The target was the DUF5675 domain-containing protein, or one domain of it, with this sequence: MKLTLNRKFKGQTYTIGDLSINGKFFCNTIEDAVRKLPATCPDTPRGRSCTCREKVYSKTAIPAGTYKVTLQYSPKYKKKMPYLHDVPHFLGILIHSGNTEGDSAGCIIVGKNTVKGKVLESRTTFQKLYAMLESERDITIQII
The starting design was a 79-residue minibinder: QPYLGLDFEGDPRLRAAAEALARRDYPAAEAAFQAVIDDPRARMRFFDLLRVMGPSDDDPDAPEFRRFKARLERRAGLQ

Predicted complex (target, then binder):
């Protein structure tokens, strides 16, 4: 299964995207601001949190690229969550529910962008996405 | 059970933090924070532990955790 996230609006504080599953539009996303992080982190290996100045604490979207996704146990949610592997500059990046970039801290929030700067119906959208992911063994997300 | 990327290369300070957060023992978690406050790399990894292991918004502990996190963010100059 191939997820594609097209970041169609890159604002100063938030980013709005379109998430497709196997080339078919599924939902919108909201993330933090896209910043000029180098593709290779000079501070830490992939999957580790860094101290790079370009990474603004709790307010930076992950770099564009292709990431493997698996369902991994989250202590926060007390269940398996969609987890992105080997993300430069970041650890613990999930796809989850929420409404604004304030809920993100680098994660990807799914929903419907019917209001500027927000996604709505996020819990329902996430539940539908989750059900589709549970039956898959080889998931990638390409972020453009 | 270790979450992916939370082994922190065997750093005992961050392991102590993770154990304290798993118990919702915020005094013990704050003591672990003191051990890393002056180490920028470990300090940032501590805040990643708060994000990954802290209660969700639906948890009864969420208000106390938010106050705890906000206090530590101020001490670290993060807001």
């Amino acid at each position: 299964m191939k997820l594609t996230l097209n970041r169609k609006f890159k604002g100063q504080t938030y980013t709005i995207g379109d998430l497709s599953i196997n080339g078919k539009f599924f939902c919108n996303t909201i993330e933090d601001a896209v910043r000029k992080l180098p593709a290779t982190c000079p501070d830490t290996p992939r999957g580790r949190s860094c101290t790079c100045r370009e990474k603004v604490y709790s307010k930076t979207a992950i770099p564009a690229g292709t990431y493997k996704v698996t369902l991994q146990y989250s202590p926060k949610y007390k269940k398996k969550m969609p987890y992105l592997h080997d993300v430069p500059h970041f650890l613990g990046i999930l796809i989850h529910s929420g409404n604004t970039e304030g809920d993100s801290a680098g994660c990807i929030i799914v929903g419907k962008n019917t209001v500027k700067g927000k996604v709505l119906e996020s819990r329902t959208t996430f539940q539908k996405l989750y059900a589709m992911l549970e039956s898959e063994r080889d998931i990638t997300i390409q972020i453009i | 059970q270790p979450y992916l990327g939370l082994d922190f290369e065997g750093d005992p300070r961050l392991r102590a933090a993770a154990e304290a957060l798993a118990r919702r023992d915020y005094p013990a978690a704050e003591a672990a924070f003191q051990a890393v406050i002056d180490d920028p790399r470990a300090r940032m990894r501590f805040f990643d532990l708060l994000r990954v292991m802290g209660p969700s918004d639906d948890d009864p502990d969420a208000p106390e955790f938010r106050r705890f996190k906000a206090r530590l963010e101020r001490r670290a100059g993060l807001q």

The site on the target was mixed. Target residues Q72, Y73, S74, P75 and K76 offered a strand and the loop after it, Y57 and L91 gave exposed hydrophobic surface, and charged residues (R48, D43, K78, D103, R123) lay around them. The binder met this surface with three parts: an N-terminal loop (Y3, L4, D7, F8), its third helix (R41 to M53) with the acidic loop that follows (S56 to D59), and two residues near the C-terminus, E73 and L78. Target Y57 was shared by M44, F47, E73 and L78 of the binder. Both the structures and the binding outcomes described here were generated by a structure prediction model; none was measured. Each design was built on the running best, which at first was the starting design.

The first design carried the mutation G5Q, in the N-terminal loop. Binder G5 made only marginal contact with target R48 and L91. The thing to know about G5Q is that it was predicted to leave the interaction with the target alone, so the running best did not change. Q5 found no lasting partner, and Y3 and L4 lost part of their packing on target Y73 and Y83. The added polar side chain probably had little to bond with here.

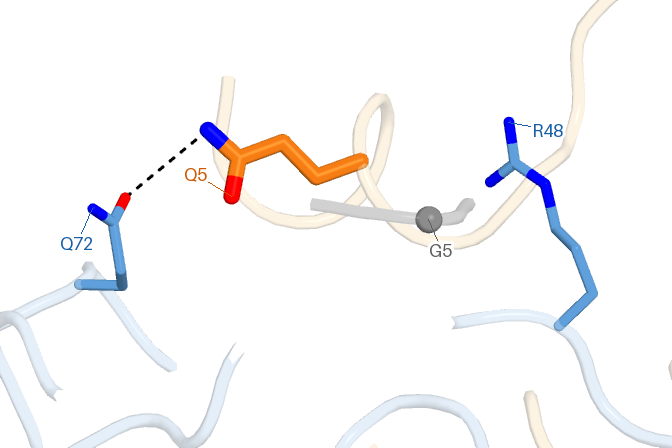
G5Q, with the old side chain gray, the new one orange and target residues R48 and Q72 blue. These views use one predicted model apiece and draw its polar contacts as dashes; only those that persist from model to model count as bonds in the text.

The next design changed two neighbors in the same loop, Y3F/L4P. Binder Y3 had packed on target Y73, S74 and P75, while L4 had packed on Q72 and Y83 and made a backbone hydrogen bond to Y83. Following Y3F/L4P, the binder–target complex showed improved predicted binding, and the pair became part of the running best. F3 now packed on target Q72, S74, Y83, G92 and L94, P4 kept its packing on Y83, and binder Q1 gained a backbone-to-backbone hydrogen bond with Y73. Losing the tyrosine's polar hydroxyl may have suited this greasier setting, but the two mutations were not separated.

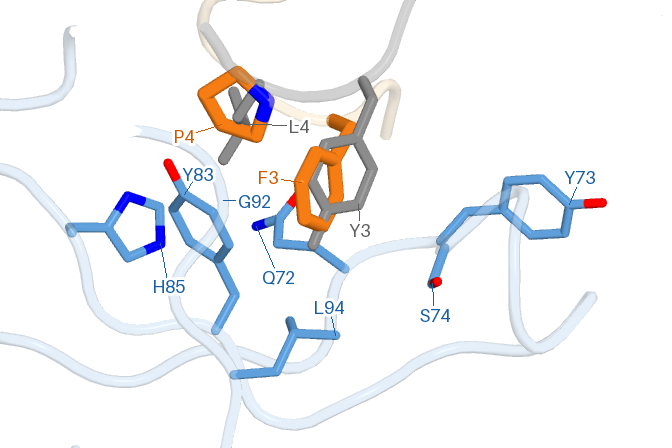
Y3F/L4P beside target residues Q72, Y73, S74, Y83, H85, G92 and L94.

D57E came next, in the loop after helix 3, where binder D57 sat near target D103, a residue of the same negative charge. It seems that D57E, when placed in the running best, was inconsequential for predicted binding, and it was not carried forward. E57 settled on no target residue. Since the mutation kept the charge and only lengthened the side chain, a small effect is unsurprising.

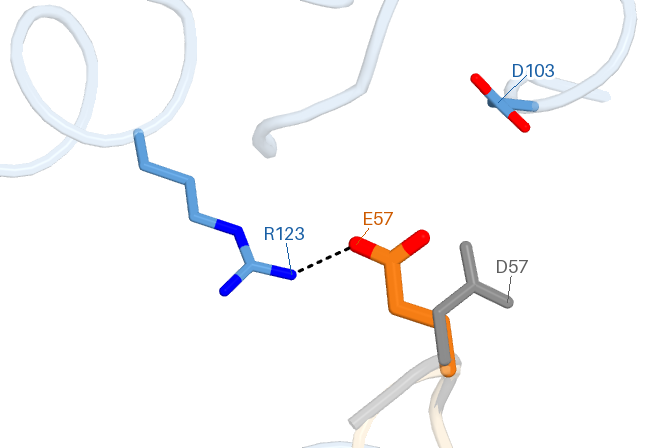
D57E near target residues D103 and R123.

The following design tested F47I. Binder F47, on helix 3, packed on target Y57. For the F47I variant, the predicted strength of binding shrank, and the running best stayed as it was. I47 still packed on Y57, and binder F3, L6 and R41 even gained contacts elsewhere, so the contacts do not account for the loss. One possibility is that an aromatic ring suits target Y57 better than a branched aliphatic chain.

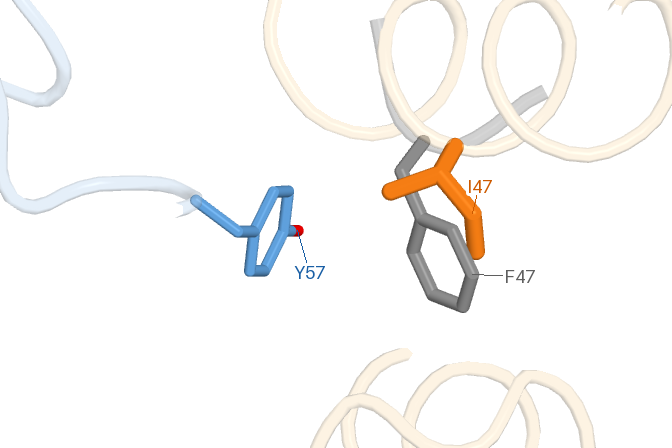
F47I facing target residue Y57.

Two adjacent helix 3 residues changed together in R51I/V52L. The side chain of binder R51 had hydrogen bonded to the backbone of target L91 and G92, and V52 had paired backbone to backbone with K76. R51I/V52L was a worse binder by prediction, and was set aside. I51 packed on target Y57 and A105 instead, while L52 kept its backbone bond and added packing on L91 and G92. Isoleucine cannot make the arginine's hydrogen bonds, which may explain the loss, though the share owed to V52L is unknown.

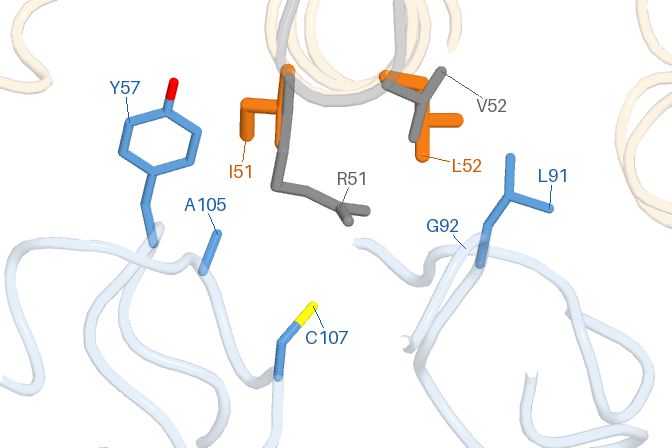
R51I/V52L beside target residues Y57, L91, G92, A105 and C107.

F8M returned to the N-terminal loop, where binder F8 packed on target L91. With F8M, the predicted association of this binder with the target seemed to hold, without gain, so F8 stayed in the running best. M8 made only slight contact with L91. Methionine is also hydrophobic, which may be enough at this spot.

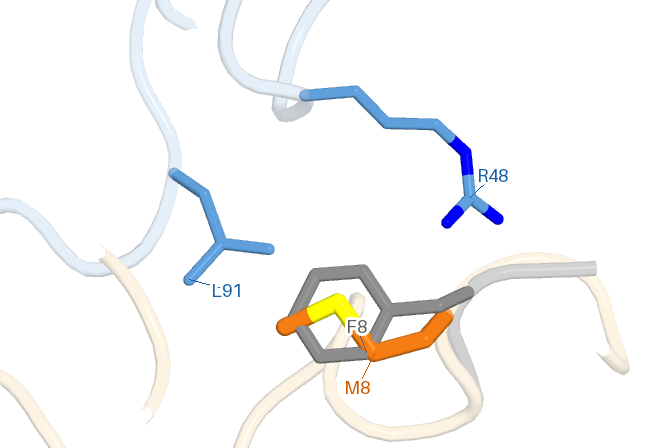
F8M near target residues R48 and L91.

Attention then moved to helix 4 with E73I. Binder E73 hydrogen bonded to target Y57 and packed against it. The thing to know about E73I is that it was predicted to weaken the interaction with the target severely; the running best was kept. I73 had no stable contact with the target, and binder L78 lost its packing on Y57 too. New hydrogen bonds from R41 to T51 and from D48 to Y57 did not make up for this. An isoleucine side chain cannot hydrogen bond, which probably cost the link to Y57.

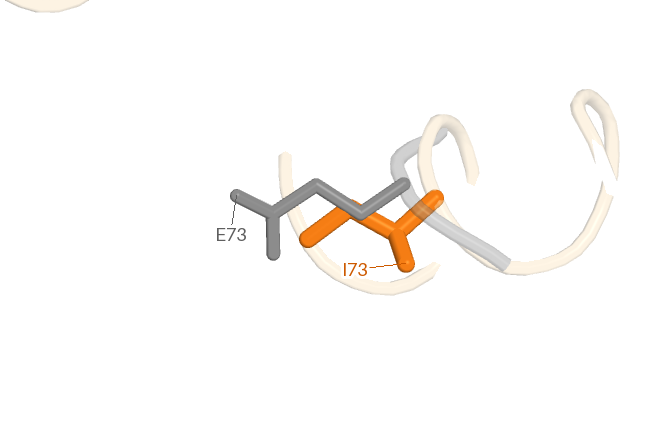
E73I, with the old binder laid onto the new pose; no target residue lies close enough to be drawn.

The next mutation, G54D, fell where helix 3 gives way to the loop. Binder G54 had only brushed target K76. Following G54D, the binder–target complex showed badly impaired predicted binding, and glycine was retained. The model could not place this variant on the target with any confidence, so its contacts cannot be compared. Glycine is uniquely small and flexible, and a bulkier, charged residue may not have been tolerated there.

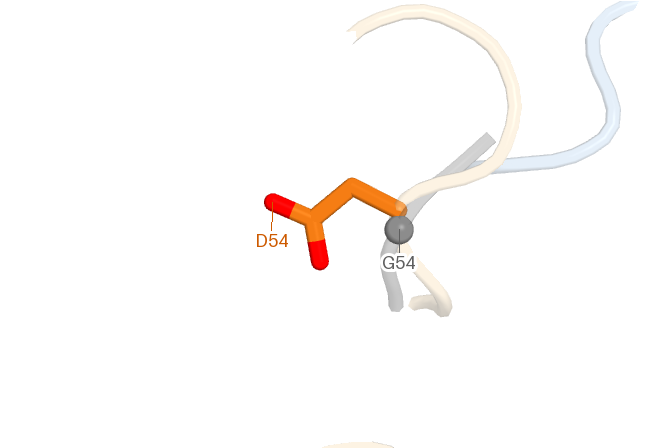
G54D, with no target residue close enough to be drawn.

E73D was a subtler change at the helix 4 position, keeping the negative charge but shortening the side chain. E73 of the running best still bonded to and packed on target Y57. It seems that E73D, when placed in the running best, was highly unfavorable to predicted binding, and it was rejected. D73 made no steady contact, L78 again came away from Y57, and a new backbone hydrogen bond from binder F47 to Y57 was no remedy. The shorter side chain probably could not reach.

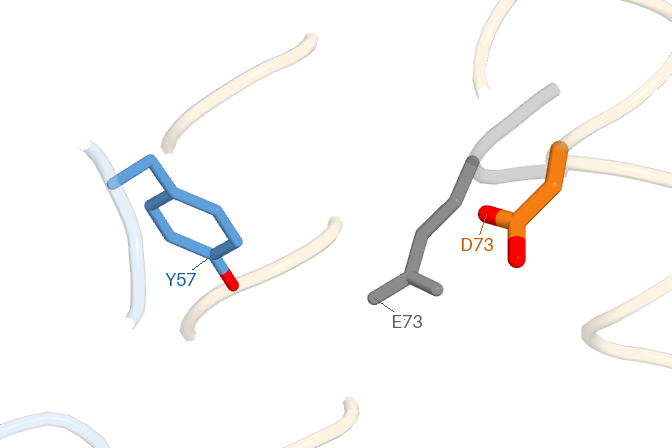
E73D near target residue Y57.

D59Y altered the acidic loop after helix 3, where binder D59 lay near target K78, of opposite charge, though in the running best the contact was slight. For the D59Y variant, the predicted strength of binding shrank greatly, and D59 remained. Again no reliable placement on the target emerged, so the contacts cannot say why. Tyrosine gives up the negative charge facing a lysine and adds bulk, and either could have mattered.

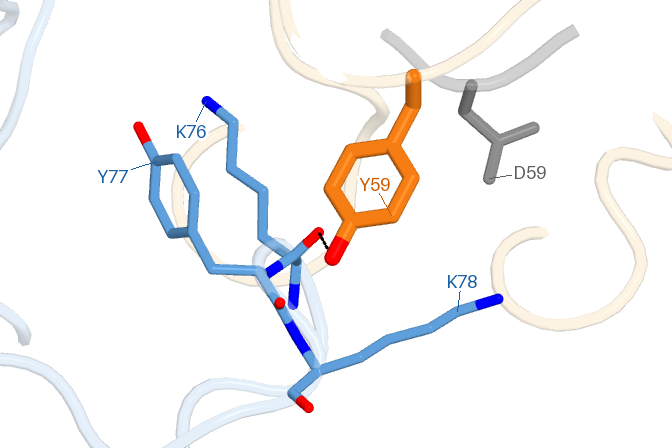
D59Y beside target residues K76, Y77 and K78.

R41K/F47Q changed two helix 3 residues. Binder R41 formed a salt bridge with target D43, and F47 packed on Y57. R41K/F47Q was a far worse binder by prediction, and neither mutation was kept. K41 only grazed target D43 and T51, Q47 made a backbone hydrogen bond to Y57 in place of the packing, and binder E73 lost its own hydrogen bond to Y57. Swapping a hydrophobic ring for a polar amide is a likely contributor, but the design does not divide the blame.

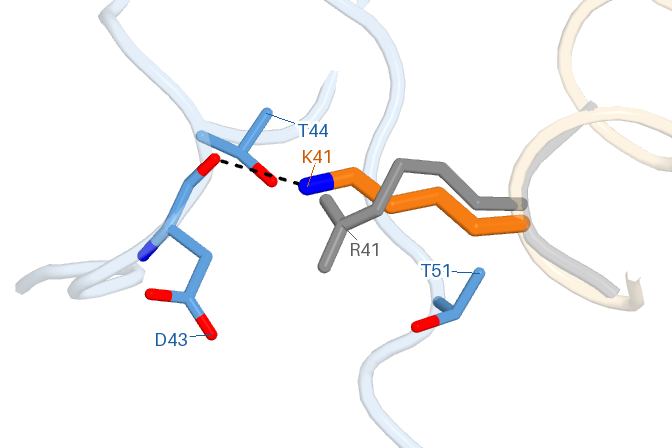
R41K, from the double mutant, near target residues D43, T44 and T51.

M44I/R51K also paired two helix 3 positions. Binder M44 packed on target Y57, and the side chain of R51 hydrogen bonded to the backbone of L91 and G92. With M44I/R51K, the predicted association of this binder with the target seemed to hold, and the running best was unchanged. I44 moved its packing to target S49 and T51, while K51 bonded to the backbone of L91 and A105. Both changes were conservative: one hydrophobic residue for another, and one positive charge for another.

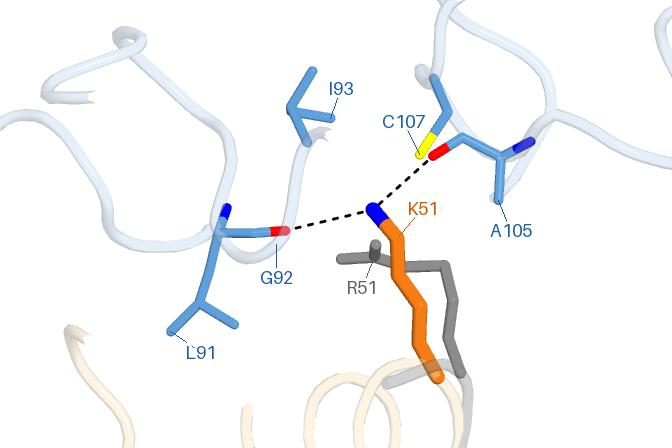
R51K, from the double mutant, beside target residues L91, G92, I93, A105 and C107.

L78W enlarged a hydrophobic residue near the C-terminus, where binder L78 packed on target Y57. The thing to know about L78W is that it was predicted to weaken the interaction with the target severely, so leucine stayed. W78 held no steady contact, and E73 lost its hydrogen bond to Y57, although M44 picked up packing on target S49 and C50. Tryptophan is much larger than leucine and may simply not have fitted.

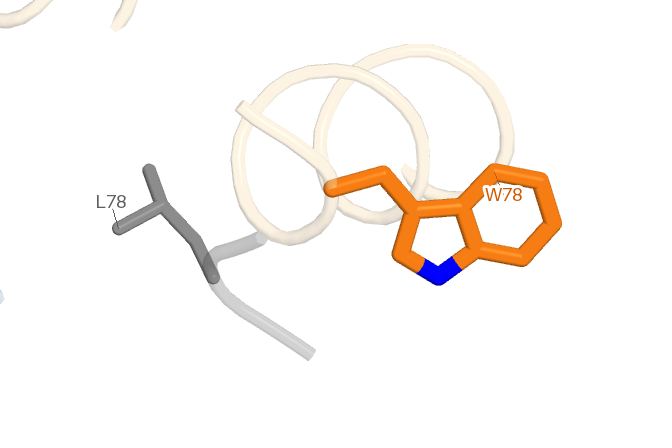
L78W, with the old binder laid onto the new pose; no target residue lies close enough to be drawn.

F8W/R41Y combined a loop position with a helix 3 position. Binder F8 packed on target L91, and R41 paired with D43 in a salt bridge. Following F8W/R41Y, the binder–target complex showed impaired predicted binding, and the running best was retained. W8 kept no steady contact, while Y41 packed on target D43 and T51. The larger ring at position 8 and the lost positive charge at position 41 are both plausible causes, and they cannot be told apart.

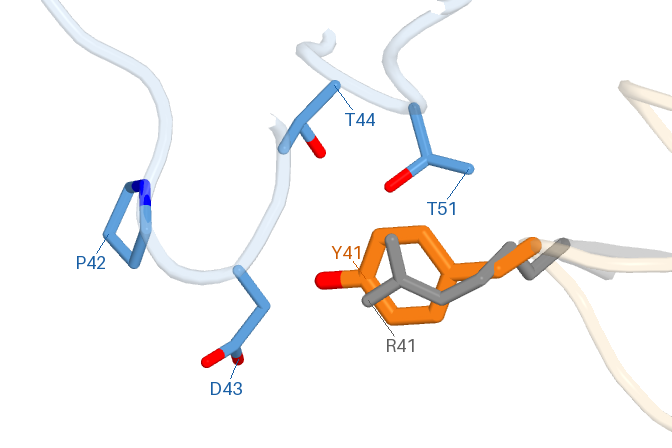
R41Y, from the double mutant, near target residues P42, D43, T44 and T51.

V52A trimmed a helix 3 side chain. Binder V52 held target K76 through a backbone-to-backbone hydrogen bond. It seems that V52A, when placed in the running best, was unfavorable to predicted binding, and valine was kept. A52 made the very same backbone bond, so the listed contacts do not explain the drop. The loss of hydrophobic bulk is a reasonable guess.

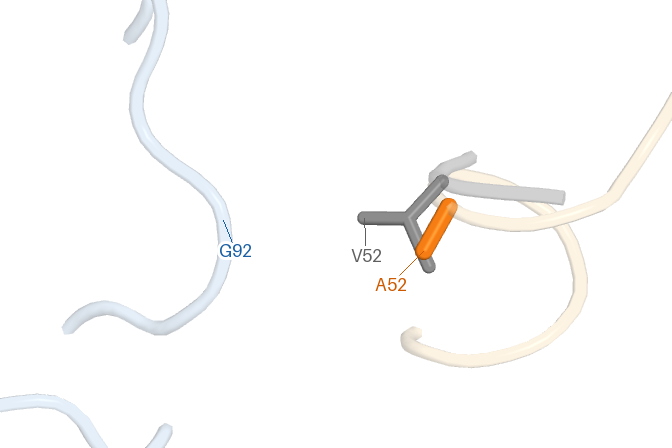
V52A near target residue G92.

R51F put an aromatic ring where binder R51 used its side chain to hydrogen bond to the backbone of target L91 and G92. For the R51F variant, the predicted strength of binding shrank, and arginine stayed. F51 packed on target A105 and C107, and P4 gained contacts with Y83 and H85, but binder F8 lost its packing on L91 and Q1 its bond with Y73. Phenylalanine cannot replace the arginine's hydrogen bonds, which probably outweighed the new packing.

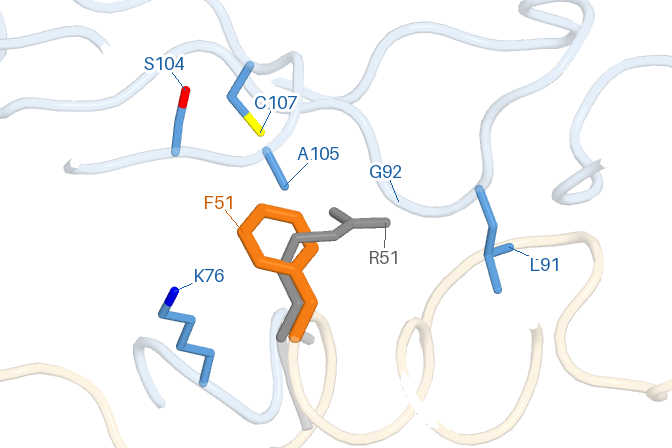
R51F beside target residues K76, L91, G92, S104, A105 and C107.

E73R reversed the charge at the helix 4 position, whose glutamate hydrogen bonded to and packed on target Y57. E73R was a far worse binder by prediction, and was not adopted. R73 made no steady contact, and binder L78 and D48 lost their packing on target Y57 and L91. Arginine is long and polar, so those qualities alone appear not to suffice; the glutamate's negative charge may matter as well.

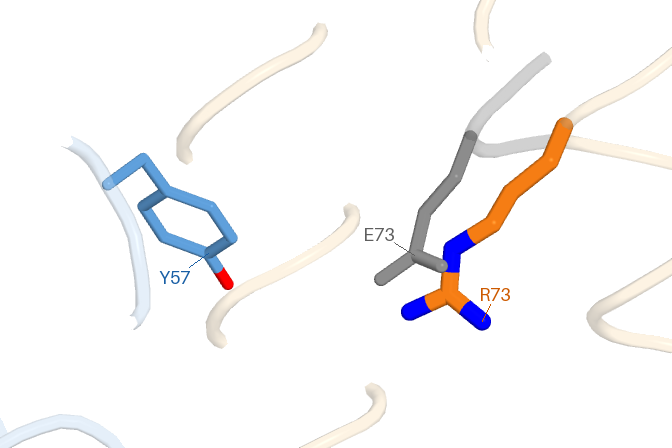
E73R near target residue Y57.

D58T removed a charge from the loop after helix 3, where binder D58 formed a salt bridge with target R123. With D58T, the predicted association of this binder with the target seemed to improve, and the mutation joined Y3F and L4P in the running best. T58 barely met R123. Meanwhile P2 packed on target Y73, F3 gained a backbone-to-backbone hydrogen bond with Y73, and L6 packed on P75. Charged groups give up water when they pair, so the salt bridge may have been worth little; how this relates to the gains in the N-terminal loop is unclear.

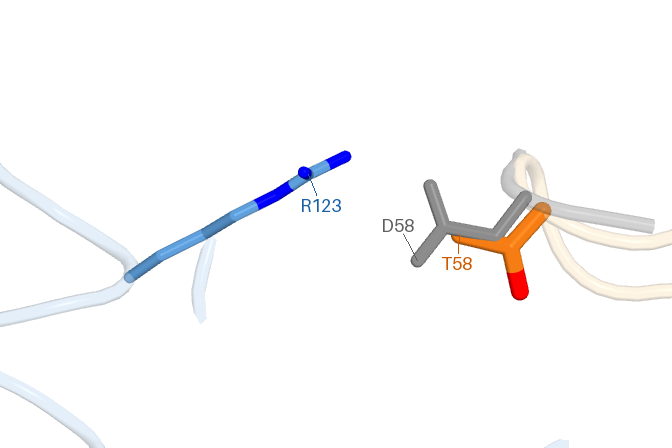
D58T near target residue R123.

F47Y added a hydroxyl to the ring of binder F47, which packed on target Y57. The thing to know about F47Y is that it was predicted to weaken the interaction with the target severely, and the running best stood. Y47 had only faint contact with Y57, and P2, F3 and L6 lost packing on Y73, L94 and P75 respectively. The added polar group was probably poorly suited to a hydrophobic contact.

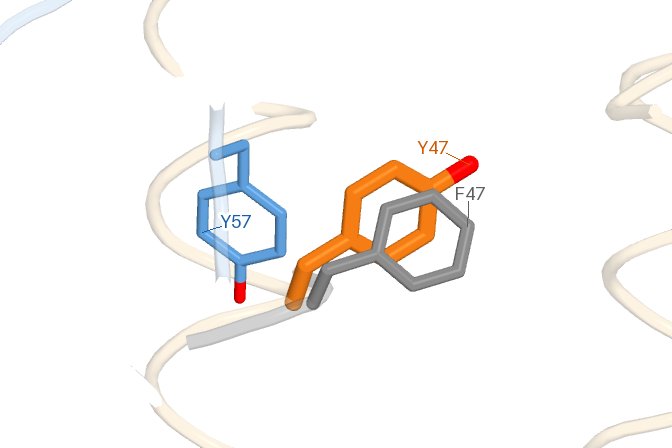
F47Y facing target residue Y57.

The overall best design was therefore the start with Y3F, L4P and D58T, predicted to bind better than the start: QPFPGLDFEGDPRLRAAAEALARRDYPAAEAAFQAVIDDPRARMRFFDLLRVMGPSDTDPDAPEFRRFKARLERRAGLQ

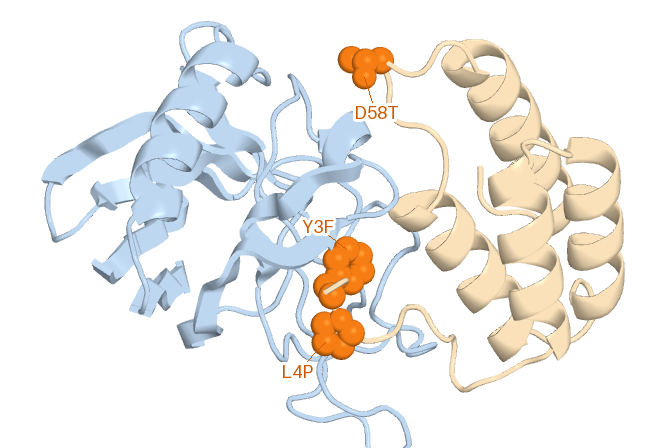
The whole final complex, target pale blue and binder pale orange, with the side chains that differ from the start as orange spheres.

What the predictions favor is a binder that treats target Y57 with great care. Position 73 should be glutamate: isoleucine, aspartate and arginine all failed badly, so neither charge nor length was enough alone. Position 47 should be phenylalanine, since isoleucine was worse and tyrosine far worse; glutamine also failed, though alongside R41K. Position 78 favored leucine over the bulkier tryptophan.

Along the rest of helix 3, position 51 wants a positively charged side chain able to hydrogen bond to the target's backbone near L91. Lysine was tolerated there, together with M44I, while phenylalanine was worse, as was isoleucine alongside V52L. Position 52 favored valine over alanine. Position 41 was never tested alone, so keeping arginine opposite target D43 is only a cautious choice.

In the N-terminal loop, phenylalanine at position 3 and proline at position 4 are favored as a pair, against the target surface from Q72 to S74 and Y83. Position 8 accepted phenylalanine or methionine; tryptophan appeared only in a weaker double mutant. Position 5 gained nothing from glutamine.

In the loop after helix 3, glycine at 54 and aspartate at 59 are best left alone, judging by the single replacement tried at each. Position 57 accepted either acid, and position 58 favored threonine over aspartate, a reminder that a visible salt bridge is not always worth keeping. Above all, the predictions advise against polar or oversized replacements in the hydrophobic contacts around Y57, and against trading the hydrogen bonds of E73 or R51 for greasy packing.